Scientist: The target is the bacterial ribonuclease VapC: MICIDTNVLVRYLVQDDPEQSVLANRLIDGLSAECPGFIALLTLAELVWVLRRAYGYRRELIQQALAAILTTVEFHIEDRPLALAALQAYENGCGDYADCLIVHGALRAGCETIYTFDRKAARHAGFRLLA

The starting binder is a nanobody: QVQLQESGGGLVQAGGSLRLSCAASGRTSRIHAMGWFRQAPGKEREFVATITRRFGITYYTDSVKGRFTISRDNAKNTVYLQMNSLKPDDTAVYYCAAREYGPILSEDAGDVDYWGQGTQVTVSS

Folding the sequences together gives this model.
């Protein structure tokens, strides 16, 4: 099993570097059930941030990319059920994907309340504005 | 090095449907996105829709969203544009487009590496 970093996923998805994208294609297209690619939750959060900030991807495009990654059988996701739950919340408009991961991680850990300085986030169930 | 062949254009009444096809041939393994642009007489060529080879990500211009659906058959190197609820404003020459490198969701015609010959779509009132 090999680990796939954010930059490799970006090159594979965006295809914006003729040399590095070819290398990313060869690596990822060569994965199999016997040699899957590991993807950390942090990598997913970073990928979303990069796609938004560096490439201007809108929410709908990010949703499609995440759905494709999470349904790729050759990828071993660090916590696929958590990543999928966060994607579902993201599709329903509940904040950015990183926030959705935090919320669902907190729920799994049995947290009573999520404290935040973000006034918009504090409007969601389970959040409280720290004042 | 890549050739694109469109088909499926024609004349249709407003509210009707058409399905365009674009078959890619030649050295197609390097193509990472395919899509459609259109050009009405006297206007610049405008983006309609794109679909990526990897993950099948689709993107549409706002004026066709919900009415047009792009899809692809990777085994045949063919993309399709299903056009429903057609309006007279959709009348144009529709060009298949393909891209090897760069942002796969670019709306800029200057970023297209290969063009088809175009197929006429005419929507009558």
């Amino acid at each position: 099993m090999i680990c796939i970093d954010t930059n490799v996923l970006v090159r594979y998805l965006v295809q914006d570097d003729p040399e590095q994208s070819v290398l990313a294609n060869r690596l990822i297209d060569g994965l199999s059930a016997e040699c899957p690619g590991f993807i950390a939750l942090l990598t997913l959060a970073e990928l979303v941030w990069v796609l938004r900030r560096a490439y201007g991807y809108r929410r709908e495009l990010i949703q499609q990319a995440l759905a494709a990654i999470l349904t790729t059988v050759e990828f071993h996701i660090e916590d696929r059920p958590l990543a999928l739950a966060a994607l579902q919340a993201y599709e329903n408009g509940c904040g950015d994907y990183a926030d959705c991961l935090i919320v669902h991680g907190a729920l799994r850990a049995g947290c009573e309340t999520i404290y935040t300085f973000d006034r918009k986030a504090a409007r969601h169930a389970g959040f409280r504005l720290l004042a | 090095q890549v050739q694109l062949q469109e088909s499926g254009g024609g004349l249709v009444q407003a509210g009707g449907s058409l399905r365009l096809s674009c078959a890619a041939s030649g050295r197609t393994s390097r193509i990472h996105a395919m899509g459609w642009f259109r050009q009405a007489p006297g206007k610049e060529r405008e983006f309609v829709a794109t679909i990526t080879r990897r993950f099948g990500i689709t993107y549409y211009t706002d004026s066709v969203k919900g009415r047009f659906t792009i899809s692809r058959d990777n085994a045949k190197n063919t993309v399709y544009l299903q056009m429903n609820s057609l309006k007279p404003d959709d009348t144009a020459v529709y060009y298949c487009a393909a891209r090897e490198y760069g942002p796969i969701l670019s709306e800029d015609a200057g970023d297209v590496d290969y063009w088809g010959q175009g197929t006429q779509v005419t929507v009558s009132s």

Where do they meet?

Colleague: On a mostly helical surface, where the binder's CDR2 loop lies against target Tyr12, Leu13 and Leu61 through Ile69, and CDR3 reaches target Gln15, Pro18, Tyr57 and Leu61. Numbering is sequential along each chain, without an antibody scheme. All structures and binding effects here are computed, not measured.

Scientist: Does mutating binder threonine 58 to leucine give a tighter or looser binder than the reference, our best design so far?

Colleague: Neither; predicted affinity matches, so the reference stays. Leucine loses one hydrogen bond to target Gln64 but keeps the backbone one, suggesting that threonine's hydroxyl adds little.

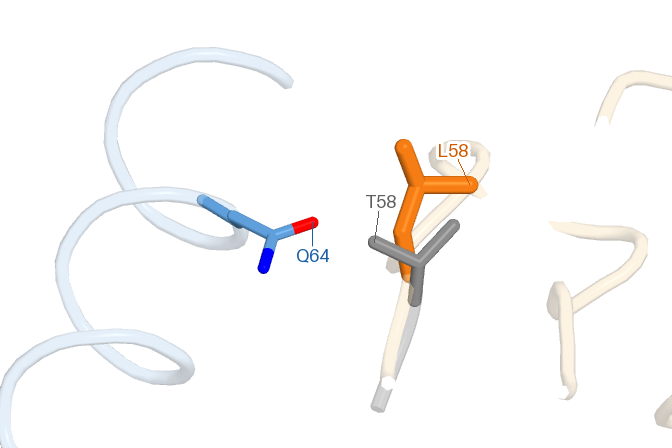
Threonine 58 to leucine beside target Gln64, with the old side chain gray, the new one orange and the target blue. Dashes in these pictures mark polar contacts in a single prediction; the description keeps to bonds found in a majority of the models.

Scientist: Where does arginine 54 to asparagine land?

Colleague: Above the reference in predicted affinity, so it takes over. Arginine packs against target Tyr12 and Asn25, hydrogen-bonds to Asn25 and forms a salt bridge with Asp29. Asparagine keeps the Tyr12 packing and Asn25 bond and adds a bond to Tyr12's backbone, while binder Arg53 picks up Asp29. A short polar group seems to fit well here.

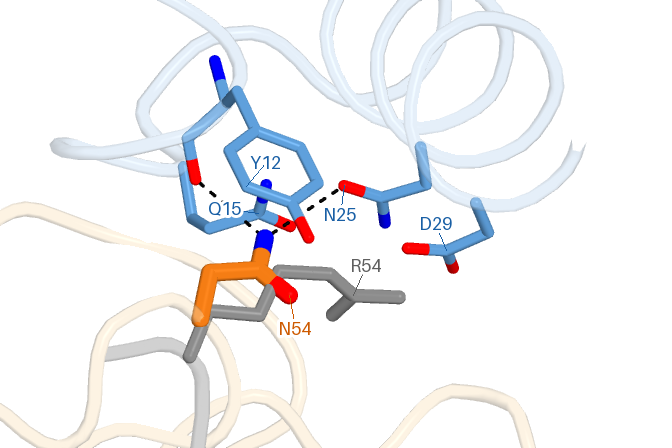
Arginine 54 to asparagine near target Tyr12, Asn25 and Asp29.

Scientist: On this new reference, does threonine 58 to leucine push affinity up or down?

Colleague: Neither direction, the predictions suggest. Again only the backbone bond to target Gln64 remains. Contacts appear elsewhere, from binder His32, Tyr59 and Pro103 to target Val14, Arg58 and Tyr55 respectively, without a net gain.

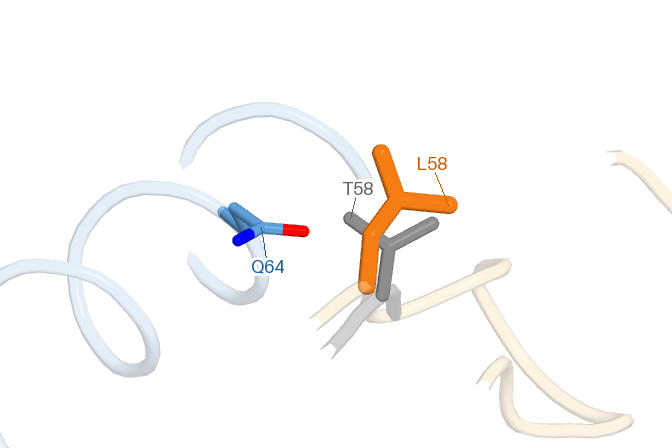
Threonine 58 to leucine beside target Gln64.

Scientist: Is proline 103 to arginine, in CDR3, tighter or looser?

Colleague: Its computed affinity is about the same. Proline only grazes target Val14 and arginine finds no lasting partner, so little is at stake.

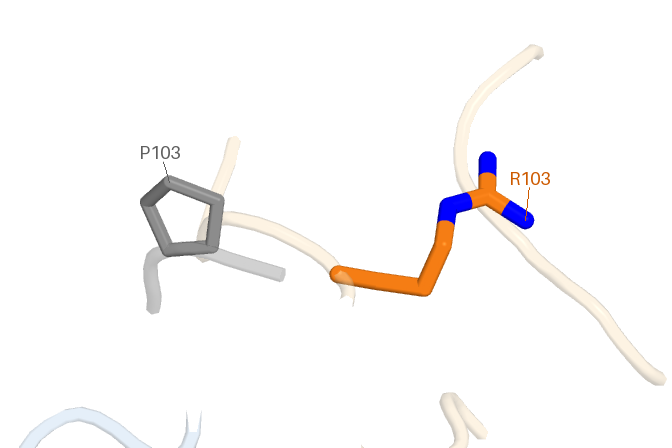
Proline 103 to arginine, with the old binder laid onto the new pose and no target residue close enough to draw.

Scientist: Where does leucine 105 to phenylalanine fall?

Colleague: Higher in the predictions, and it becomes the reference. Leucine touches target Tyr57 and Leu61; phenylalanine holds both and also reaches target Tyr55 and Gly56. The broad ring probably covers more of this aromatic, greasy patch.

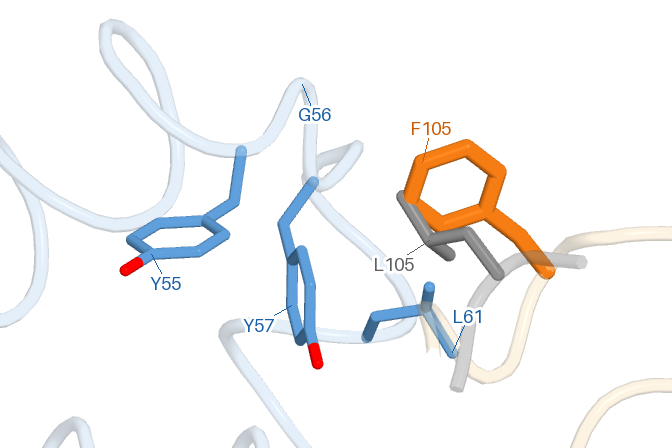
Leucine 105 to phenylalanine against target Tyr55, Gly56, Tyr57 and Leu61.

Scientist: I'd welcome your opinion on arginine 99 to tyrosine. Up or down?

Colleague: Predicted affinity goes down. Neither side chain, here in CDR3, touches the target consistently, so the contacts don't explain the loss.

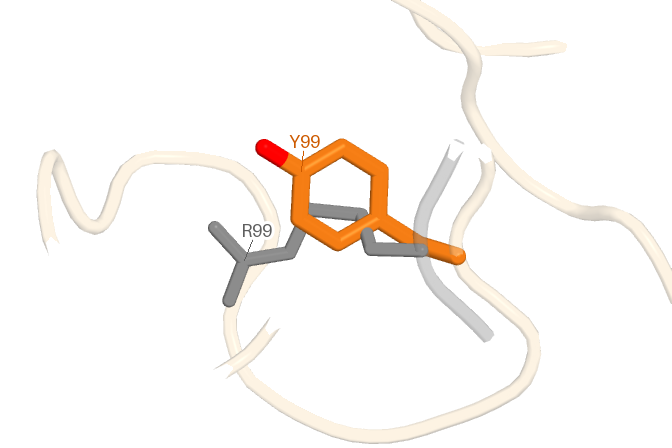
Arginine 99 to tyrosine, with no target residue close enough to draw.

Scientist: Does phenylalanine 55 to leucine tighten or loosen binding?

Colleague: It is expected to loosen it. This CDR2 ring nestles among target Tyr12, Leu13, Ala68, Ile69 and Phe75. Leucine loses Ile69 and Phe75, apparently being too short to fill the hydrophobic pocket.

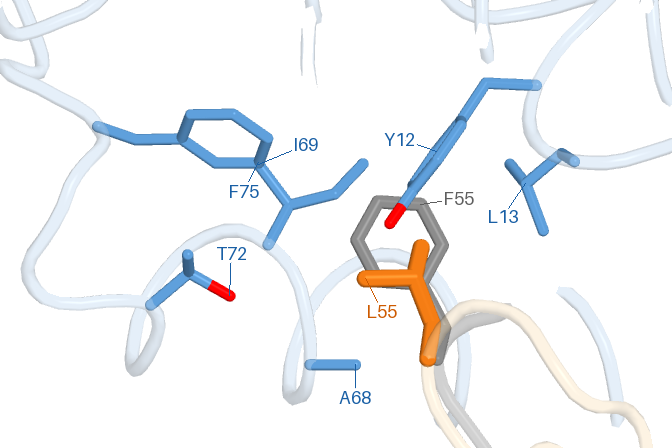
Phenylalanine 55 to leucine among target Tyr12, Leu13, Ala68, Ile69 and Phe75.

Scientist: How does tyrosine 101 to valine compare with the reference?

Colleague: It is predicted to land below. Both residues rest on target Pro18, but a flat ring may cover proline better than valine can. Binder Tyr59 also loses its packing against target Leu61, so the cost may not be purely local.

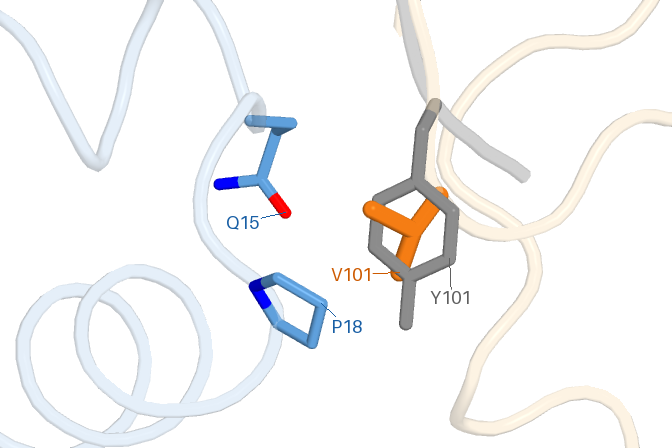
Tyrosine 101 to valine near target Gln15 and Pro18.

Scientist: Which way does affinity move with threonine 58 to proline, tyrosine 101 to aspartate and phenylalanine 105 to isoleucine together?

Colleague: Far down in the predictions, with no reliable bound structure. Proline lacks a backbone NH, which could cost the bond to target Gln64, and the rings against target Pro18 and Tyr57 are both gone. The blame can't be assigned to any one mutation.

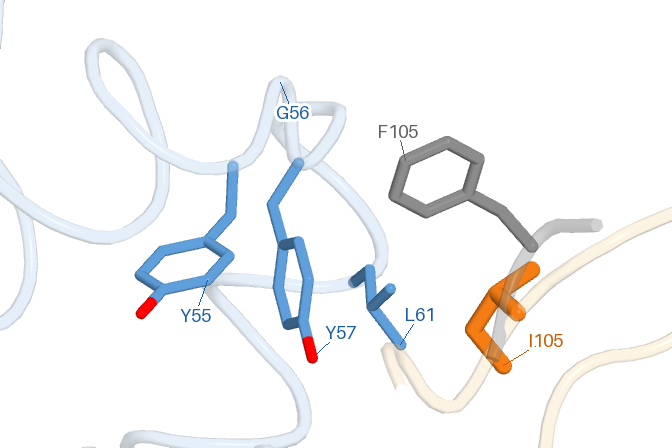
Phenylalanine 105 to isoleucine near target Tyr55, Gly56, Tyr57 and Leu61.

Scientist: Is threonine 58 to isoleucine tighter or looser?

Colleague: Neither, as modelled. Like leucine, it retains just the backbone bond to target Gln64, again suggesting that the main chain does the work.

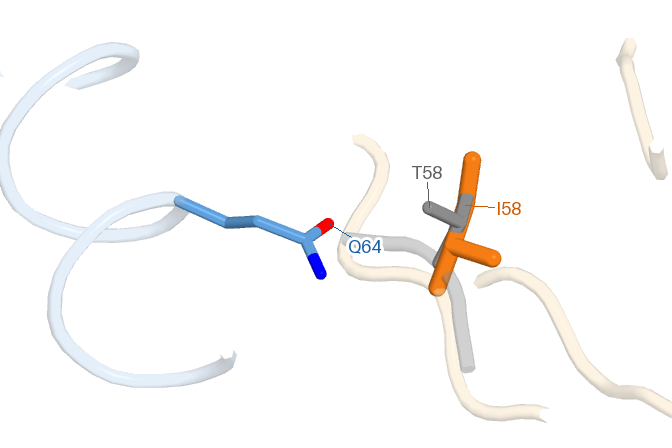
Threonine 58 to isoleucine beside target Gln64.

Scientist: Where does phenylalanine 55 to tyrosine land?

Colleague: Far below the reference in computed affinity. The ring still meets target Tyr12, Leu13, Ala68 and Ile69, but loses Phe75. That modest change hardly accounts for the drop; plausibly the added hydroxyl crowds the pocket or is buried without a partner.

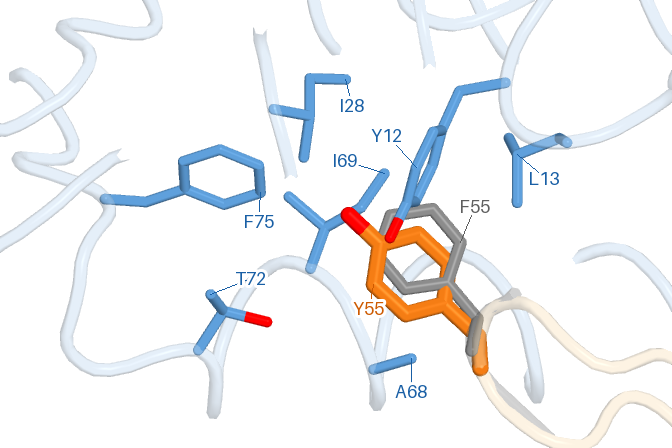
Phenylalanine 55 to tyrosine among target Tyr12, Leu13, Ala68, Ile69 and Phe75.

Scientist: What about tyrosine 59 to tryptophan, glycine 102 to lysine and phenylalanine 105 to lysine: up or down?

Colleague: Down, by prediction, despite some new contacts. Trp59 keeps target Leu61 and adds Arg58. Lys102 makes a backbone bond with target Gln15, which glycine only brushes. Lys105 bonds to target Gly56's backbone and still lies along Tyr57 and Leu61, but loses target Tyr55. Trading a ring for a charge on that patch may be costly, though this candidate doesn't isolate it.

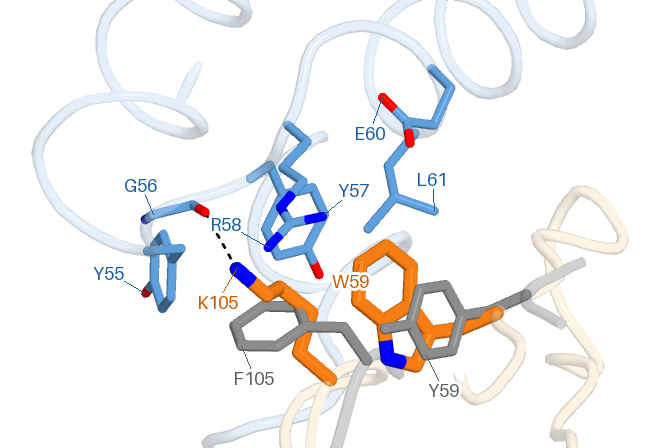
Phenylalanine 105 to lysine and tyrosine 59 to tryptophan near target Gly56, Tyr57, Arg58 and Leu61.

Scientist: Does asparagine 54 to tryptophan bind more tightly or more loosely?

Colleague: Much more loosely, the predictions say, and no dependable placement emerges. The rigid, bulky ring probably can't reproduce asparagine's bonds to target Tyr12 and Asn25, or bend into the space as arginine can.

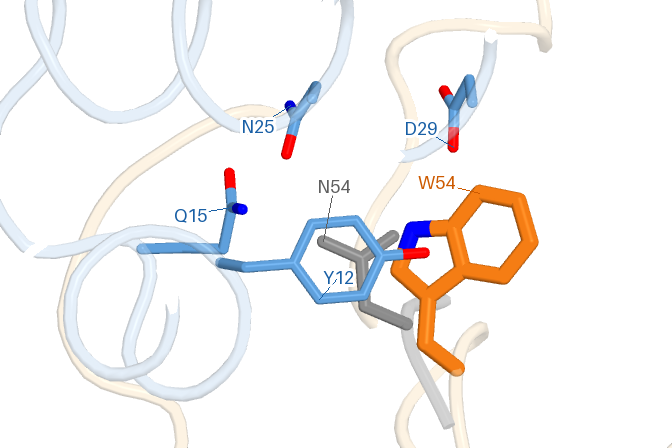
Asparagine 54 to tryptophan near target Tyr12, Asn25 and Asp29.

Scientist: Where does a candidate combining threonine 58 to leucine, arginine 99 to tyrosine and isoleucine 104 to phenylalanine land?

Colleague: Above the reference in predicted affinity, and all three carry forward. Ile104 touches target Leu61, while Phe104 adds target Tyr57. Leu58 keeps the backbone bond to target Gln64, Tyr99 still has no stable partner, and binder Arg53 loses its salt bridge to target Asp29. Since Leu58 alone is neutral and Tyr99 alone unfavorable, the new ring is a plausible source of the gain, but it isn't tested by itself.

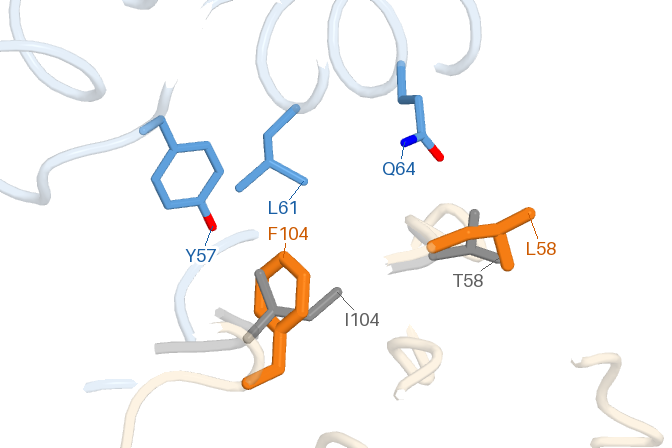
Threonine 58 to leucine and isoleucine 104 to phenylalanine near target Tyr57, Leu61 and Gln64.

Scientist: Do phenylalanine 55 to arginine, isoleucine 57 to phenylalanine and phenylalanine 105 to proline together push affinity up or down?

Colleague: Sharply down, as computed, leaving no trustworthy model of the complex. Arginine would bring charge into the hydrophobic pocket, Phe57 might crowd target Leu13, Gln64 and Ala65, and proline removes a ring from target Tyr57 and Leu61. Any of these could contribute.

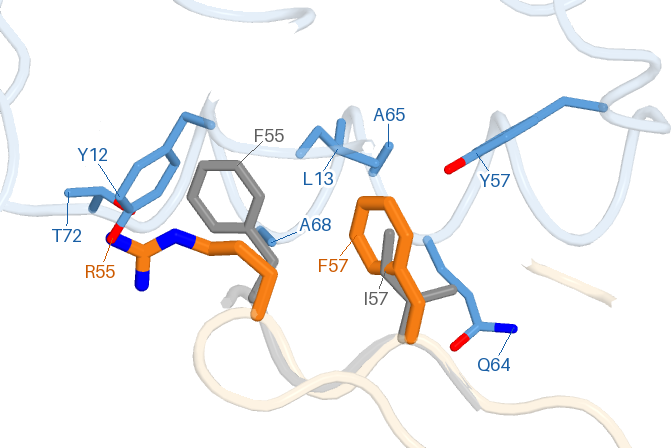
Phenylalanine 55 to arginine and isoleucine 57 to phenylalanine, laid onto the earlier design's pose near target Tyr12, Leu13, Gln64 and Ala65.

Scientist: Is isoleucine 57 to proline, on its own, tighter or looser?

Colleague: Far looser by prediction, with the binder's position uncertain. Isoleucine sits against target Leu13, Gln64 and Ala65. Proline likely gives up that packing and may distort CDR2.

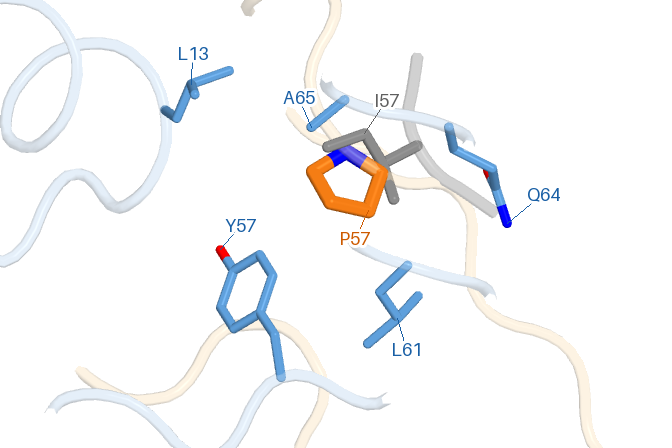
Isoleucine 57 to proline near target Leu13, Gln64 and Ala65.

Scientist: And where does phenylalanine 55 to isoleucine fall?

Colleague: Far below in predicted affinity, without a convincing bound arrangement. Isoleucine is hydrophobic, but presumably can't reach target Ile69 and Phe75, and branching next to the backbone may make it fit worse than leucine.

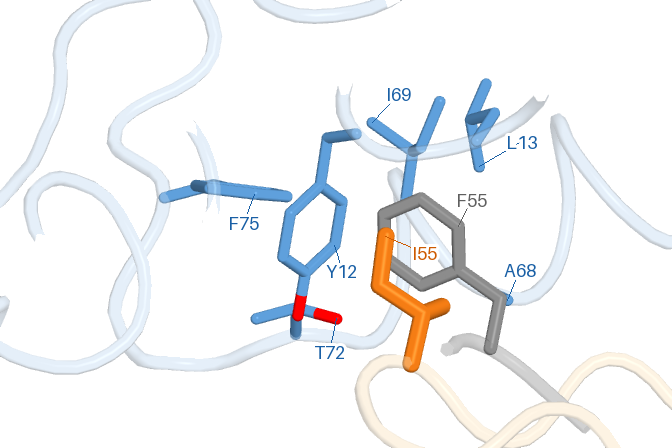
Phenylalanine 55 to isoleucine near target Tyr12, Leu13, Ile69 and Phe75.

Scientist: Which design comes out best overall?

Colleague: The one carrying Asn54, Leu58, Tyr99, Phe104 and Phe105: QVQLQESGGGLVQAGGSLRLSCAASGRTSRIHAMGWFRQAPGKEREFVATITRNFGILYYTDSVKGRFTISRDNAKNTVYLQMNSLKPDDTAVYYCAAYEYGPFFSEDAGDVDYWGQGTQVTVSS

It is predicted to bind far better than the start, with a confidently modelled interface that also includes binder His32 against target Gln15 and a salt bridge from framework Lys65 to target Glu60.

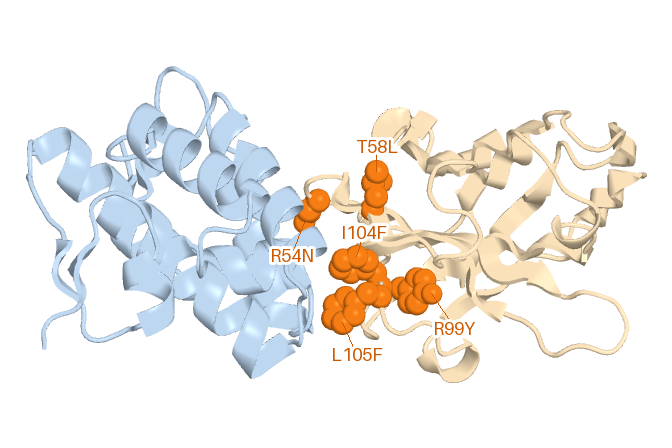
The whole final complex, with the target pale blue, the binder pale orange and side chains that differ from the start as orange spheres.

Scientist: So what does this target want from a binder?

Colleague: The predictions favor well-fitted hydrophobic packing with polar bonds at its edge. In CDR2, that means phenylalanine at 55 for the pocket between target Tyr12 and Phe75, isoleucine at 57, and a compact hydrogen-bonding residue like asparagine at 54. Position 58 accepts threonine, leucine or isoleucine, all keeping the backbone bond to target Gln64. In CDR3, they favor phenylalanine at 105 and probably 104, against target Tyr57 and Leu61, and tyrosine over valine at 101.

They argue against aliphatic replacements or an added hydroxyl at 55, a bulky ring at 54 and proline at 57. Charges at 55 or 105 also look unpromising, though that evidence comes only from combined mutations.